Engineer: The target is bleomycin resistance protein from Pseudomonadota: MNEQRWNALVPEFSVTDFGRSLAFYTNILGFSIQHQRTEPDFAYLDLEGAQIMLEQLSGNSWATGDMTPPLGRGVNFQIEISDLQPILQRLKAVQHPLFSEPEDEWYETEDSLSGQREFLVVDPDGYLLRFCQFLGEKPLES

The starting nanobody, numbered sequentially, is: EVQLVESGGGVVQPGGSLRLSCVASRITSKNAIMAWYRQTPGNQRDWLATILHEFYTYYADSVKGRFTVSRDNAKNTVYLQMNSLRPEDTALYYCHDDINEYWGQGTLVTVSS

Predicted complex (target, then binder):
Amino acid sequence: MNEQRWNALVPEFSVTDFGRSLAFYTNILGFSIQHQRTEPDFAYLDLEGAQIMLEQLSGNSWATGDMTPPLGRGVNFQIEISDLQPILQRLKAVQHPLFSEPEDEWYETEDSLSGQREFLVVDPDGYLLRFCQFLGEKPLES
Amino acid sequence: EVQLVESGGGVVQPGGSLRLSCVASRITSKNAIMAWYRQTPGNQRDWLATILHEFYTYYADSVKGRFTVSRDNAKNTVYLQMNSLRPEDTALYYCHDDINEYWGQGTLVTVSS
């Protein structure tokens, strides 16, 4: 029986300063370390089932182009969590600016409205994270 | 097309400071990624600093703590504040629009005693 399951898709972020990035993801964003090693510095992280790997950028890294910050251009990562407030409070406490302020969005499904609260933040190397919280469903009003 | 014009270069003694400006010919997106590079003869352009959005800044290790990038979107201008200048900072300095890949013509900085 395996209580720890690796997701079928797990992005790996090459980072310019592993110690700084690990502290950001664990202390500010609230990720927990599932596995960590050195040479190269690497961590496998989990937050409520969202999983990300961090690895120190080096000459041996798998890079497809110029690694000039901001990194991760052209992608963003949606991370659904149960409560956005703890992360927002910690970001504010360290004066880390948001890419986009929290907004609530309600959209129609077949027979209801479905709600989502979302904010965007850039990590120390430029990887764009979209934290979202499901707000539930409510009936359509005529 | 956007044209980028750098200014503020000159001759300065070691330990001195300069502020470079990069003015865009028309209003660019607030999401633009604007960067500073420098080049010495016979070498590739070296990345120095980038500003993303209004607040996120990134620096090459060689200039971290000495150079500061900032922007004034109302003036379509990006700045590079250079402090504690060293002779090895002597170069032609360029600004770059990283999304649209436009380069300025450069401004020369000479650091010499």

Analyst: All structures and effects on binding here are computed from a model's assessment of the interface, not measured.

Engineer: What do the binder mutations Asn31Leu, Phe55Ile and Tyr58Trp do?

Analyst: The calculation favors them, making this the incumbent. In CDR2, Trp58 keeps tyrosine's contacts with target Pro69, Pro70, Asp125 and Gly126, while reaching Val122 and hydrogen-bonding to the Pro124 backbone. Binder Ile55 still meets target Pro97, Leu31 has no stable partner, and binder Leu52 leaves target Pro70. The larger indole ring plausibly helps, though it isn't tested alone.

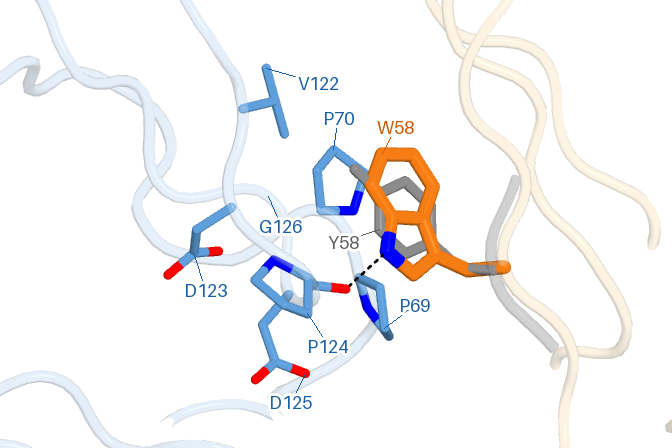
Tyr58Trp beside target Pro69, Pro70 and Pro124, with the old side chain gray, the new orange and target residues blue. These views use one predicted model apiece and draw its polar contacts as dashes; a bond that most other predictions lack is treated as absent in the text.

Engineer: From there, what about Tyr56Asn, Trp58Leu and Asp98Gln?

Analyst: The modelled interaction gets much weaker. Binder Tyr56 lies against target Pro97, Leu98, Phe99 and Val122, hydrogen-bonding to the Pro97 and Phe99 backbones; asparagine reaches only Val122. Leu58 loses target Val122 and the Pro124 bond, while neutral Gln98 gives up CDR3's salt bridge to target Arg73. Any of these losses could contribute.

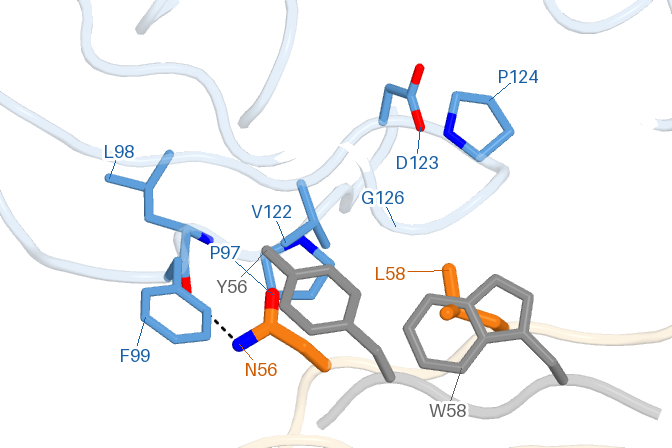
Trp58Leu and Tyr56Asn with target Pro97, Phe99, Val122 and Pro124.

Engineer: And Thr50Phe with Trp58Leu?

Analyst: That step is strongly disfavored. Binder Thr50 only grazes target Pro69 and Pro70. Phenylalanine might crowd them, and leucine cannot donate tryptophan's hydrogen bond, but the model finds no reliable placement, so this is conjecture.

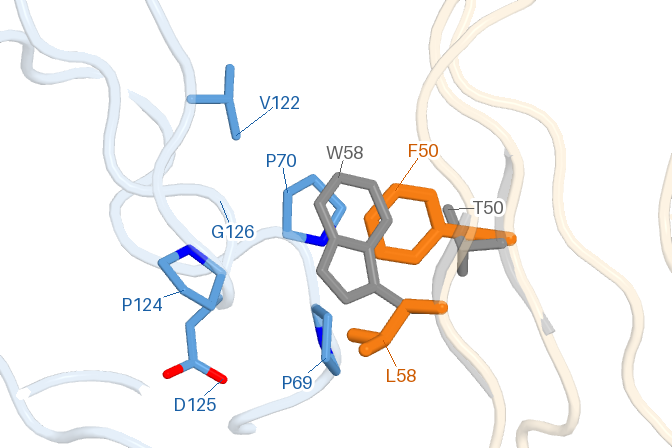
Trp58Leu and Thr50Phe, laid onto the incumbent's pose, near target Pro69, Pro70 and Pro124.

Engineer: How do Ile33Tyr, Tyr56Leu and Trp58Ile fare?

Analyst: They are expected to hurt greatly. The step enlarges CDR1's Ile33, which rests on target Pro70, and removes two aromatic rings from the interface. The resulting pose is too uncertain for contacts to explain the drop.

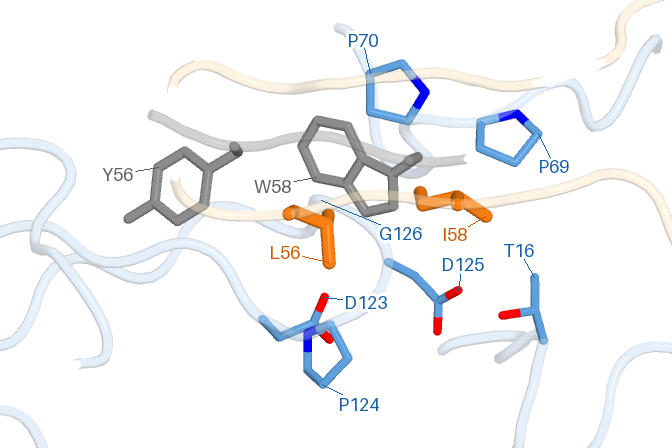
Tyr56Leu and Trp58Ile with target Pro69, Pro70 and Asp125.

Engineer: What about closer analogues: Tyr56Phe, Trp58Tyr and Asp98Asn?

Analyst: This is expected to be a much weaker binder. Both CDR2 positions stay aromatic, but the hydroxyl at 56, the indole at 58 and the charge facing target Arg73 all disappear. Without a dependable pose, their roles remain unresolved.

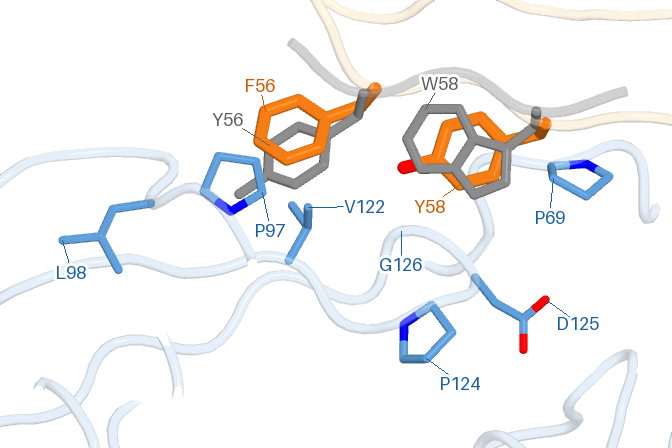
Trp58Tyr and Tyr56Phe with target Pro69, Pro97 and Val122.

Engineer: Next, His53Phe, Tyr56Leu and Glu101Asp?

Analyst: The calculation strongly disfavors them. Binder Phe53 touches target Phe99 just as histidine does, and position 101 has no lasting contact either way. Leu56 retains only target Val122, while binder Leu52 and Trp58 lose target Phe99 and Val122, respectively. That suggests position 56 is the main cost, without isolating it.

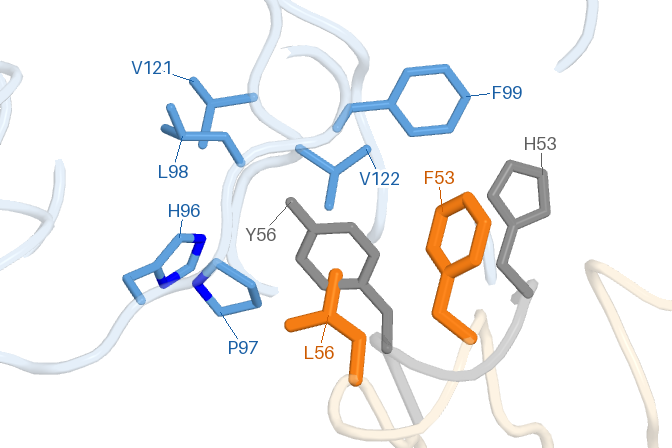
Tyr56Leu and His53Phe with target Pro97, Phe99 and Val122.

Engineer: What happens with Ile33Met and Tyr56Gln?

Analyst: The modelled interaction weakens sharply. Flexible methionine replaces the branched side chain on target Pro70, and polar glutamine may poorly suit the nonpolar patch around target Phe99. No trustworthy pose emerges to check either idea.

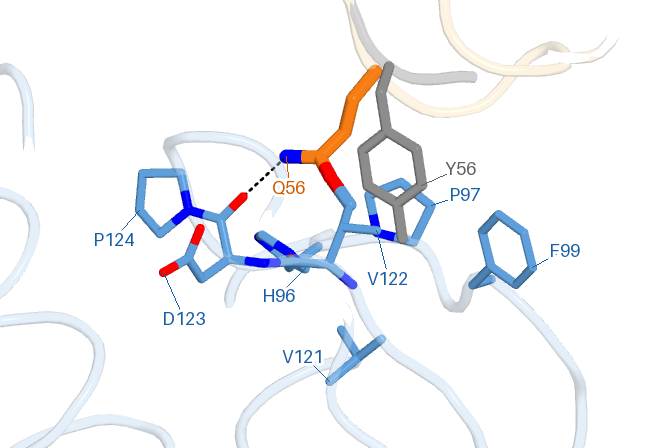
Tyr56Gln with target Pro97, Phe99 and Val122.

Engineer: And Tyr56Leu paired with Trp58Tyr?

Analyst: The pair is heavily disfavored by the calculation. It replaces both side chains that hydrogen-bond to the target backbone at Pro97, Phe99 and Pro124. The binder cannot be placed reliably, so its new contacts are unknown.

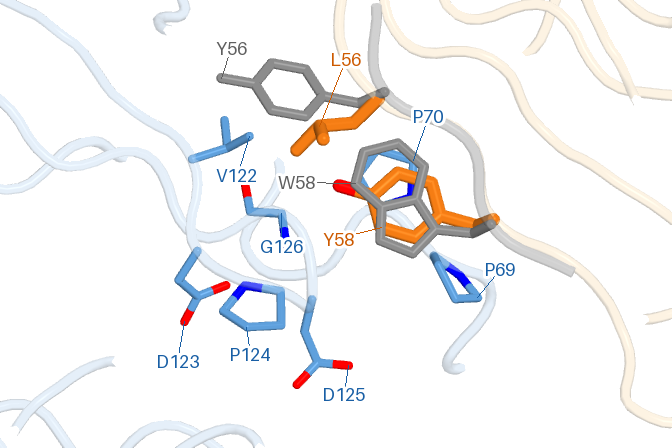
Trp58Tyr and Tyr56Leu with target Pro69, Pro70, Val122 and Pro124.

Engineer: How about Ile33Val and Tyr56Val?

Analyst: They are expected to hurt. Binder Val33 preserves the contact with target Pro70, but Val56 merely brushes target Pro97 and Val122, without tyrosine's hydrogen bonds. Binder Trp58 also loses Val122. Valine is probably too short to span this patch.

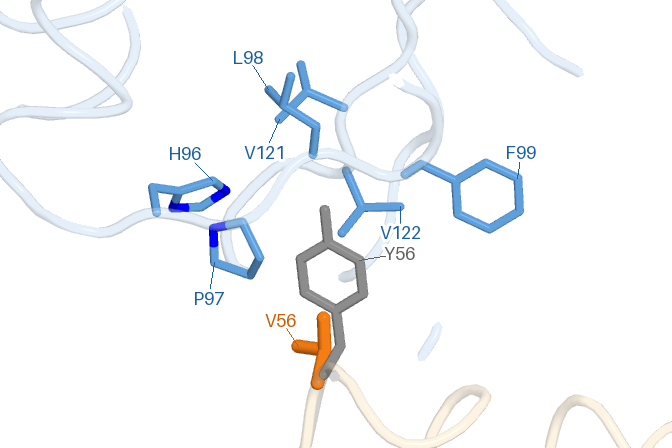
Tyr56Val with target Pro97, Leu98, Phe99 and Val122.

Engineer: What do Thr50Asn and Asp98Gln give?

Analyst: A weaker modelled interaction. Binder Asn50 gains a hydrogen bond to the target's Pro69 backbone and contact with Pro70. However, Gln98 trades the salt bridge with target Arg73 for a hydrogen bond, and framework Trp47 loses target Pro69. The gains apparently fail to cover those losses.

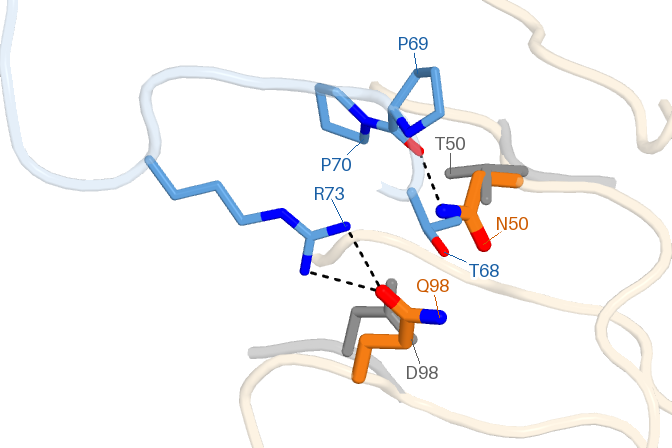
Thr50Asn and Asp98Gln with target Pro69, Pro70 and Arg73.

Engineer: And Leu52Ile, Tyr56Asn and Asp98Asn?

Analyst: That is expected to be a far weaker binder. The pose shifts, and all three new side chains only skim the target, giving up its Phe99 contacts, backbone bonds and Arg73 salt bridge. Binder Trp58 slips off target Pro70 and Val122 onto Pro124, and binder His53 picks up target Pro97, seemingly too little compensation.

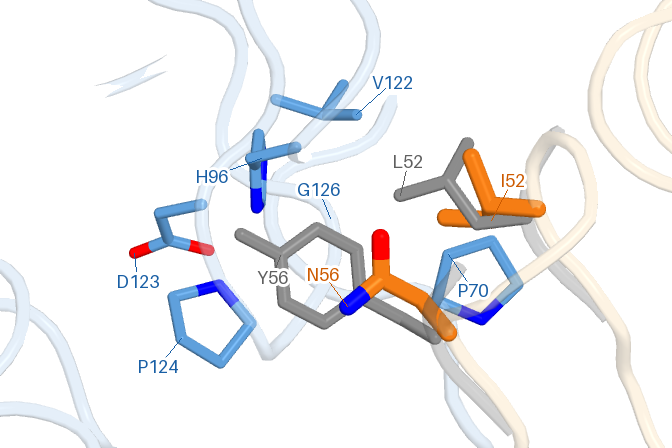
Tyr56Asn and Leu52Ile near target Pro70, Val122 and Pro124, with the old binder laid onto the new pose.

Engineer: What about Ile55Gly and Tyr56Met?

Analyst: The modelled interaction gets stronger, and both mutations join the incumbent. Met56 lacks tyrosine's hydrogen bonds but still spans target Pro97, Phe99 and Val122. Gly55 gives up Pro97, while binder Leu52 gains target Pro70 and binder Glu54 gains target Phe99. Methionine's long, flexible, nonpolar chain may fit the patch while glycine lets the loop adjust, but neither can be credited alone.

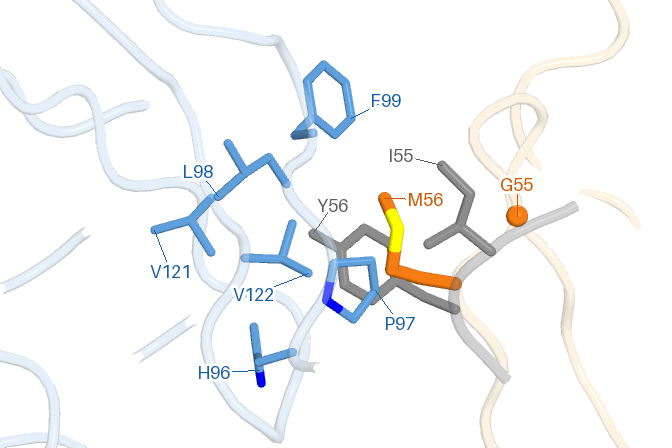
Tyr56Met and Ile55Gly with target Pro97, Phe99 and Val122.

Engineer: From that incumbent, how do Glu54Gly, Met56Leu and His96Arg fare?

Analyst: The calculation disfavors them. Binder positions 54 and 56 both lose target Phe99, a plausible cause, although Leu56 keeps target Pro97 and Val122. Binder Arg96, like histidine, has no persistent contact. Binder Lys64 also approaches target Arg20, which may add repulsion.

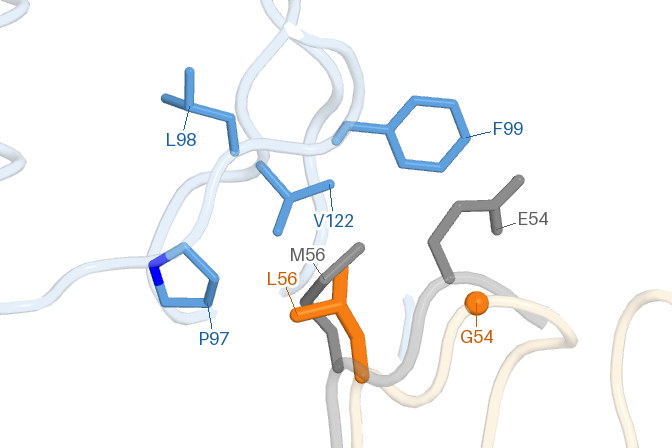
Met56Leu and Glu54Gly with target Pro97, Phe99 and Val122.

Engineer: And Ile33Val, Leu52Asn and Glu54Arg?

Analyst: They are expected to hurt badly. Binder Arg54 stays on target Phe99 and adds a backbone hydrogen bond, and binder Thr50 gains target Pro70. But Val33 hardly reaches target Pro70 or Arg73, Asn52 leaves Pro70, and binder Lys64 nears target Arg20. Thinner nonpolar cover over that proline may outweigh the gains.

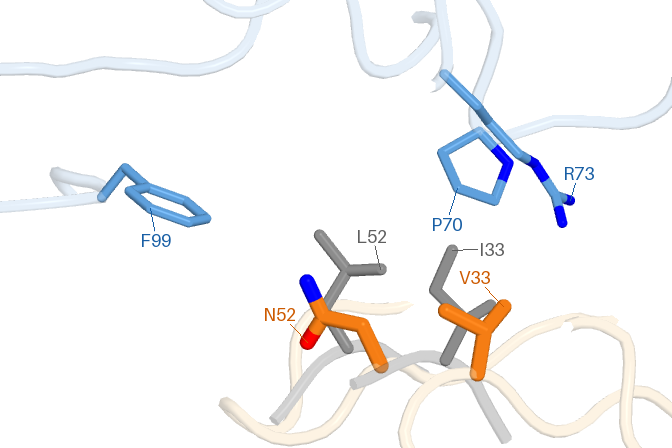
Ile33Val and Leu52Asn with target Pro70, Arg73 and Phe99.

Engineer: What happens with Ile33Val and Asp98Ala?

Analyst: The modelled interaction gets weaker. Binder Val33 loses target Pro70 and Arg73, and alanine cannot form the salt bridge. Binder Thr50 takes over from Leu52 on Pro70. Both mutations withdraw from Arg73, so either could be responsible.

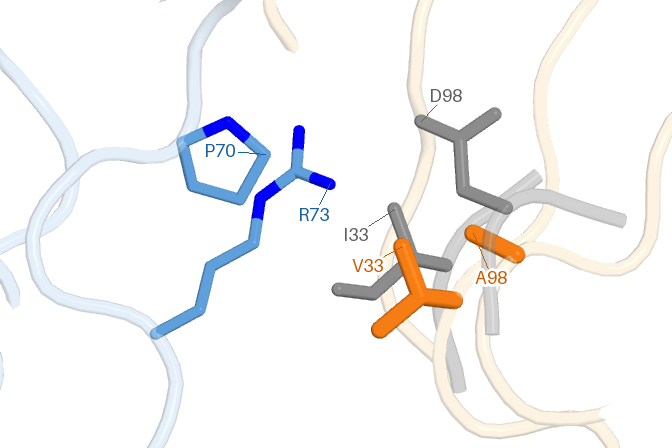
Ile33Val and Asp98Ala with target Pro70 and Arg73.

Engineer: Which design is best overall?

Analyst: The incumbent from step twelve, carrying Asn31Leu, Phe55Gly, Tyr56Met and Tyr58Trp relative to the start. It is expected to be a much stronger binder than the starting design, with moderate confidence in its interface.

Its sequence is: EVQLVESGGGVVQPGGSLRLSCVASRITSKLAIMAWYRQTPGNQRDWLATILHEGMTWYADSVKGRFTVSRDNAKNTVYLQMNSLRPEDTALYYCHDDINEYWGQGTLVTVSS

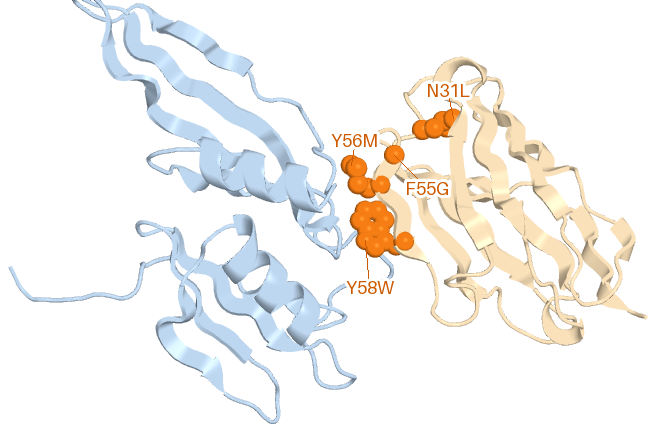
The final complex, with the target pale blue, the binder pale orange and side chains that differ from the start as orange spheres.

Engineer: So what does this target want from a binder?

Analyst: The predictions favor nonpolar cover over its proline-rich loops, mostly from CDR2. At binder position 58, that means tryptophan, lying against target Pro69, Pro70, Asp125 and Gly126 and bonding to the Pro124 backbone. At 56, it means a side chain spanning target Pro97, Phe99 and Val122: tyrosine serves, and methionine paired with Gly55 does better.

They also favor keeping binder Ile33 and Leu52 on target Pro70, binder Trp47 on target Thr68 and Pro69, binder Glu54 on target Phe99, and the binder's negative Asp98 opposite target Arg73.

They argue against short, branched or amide side chains at 56, smaller ones at 58 and neutral ones at 98, though all were tested in combinations. An extra hydrogen bond appears a poor trade for lost packing or a lost salt bridge.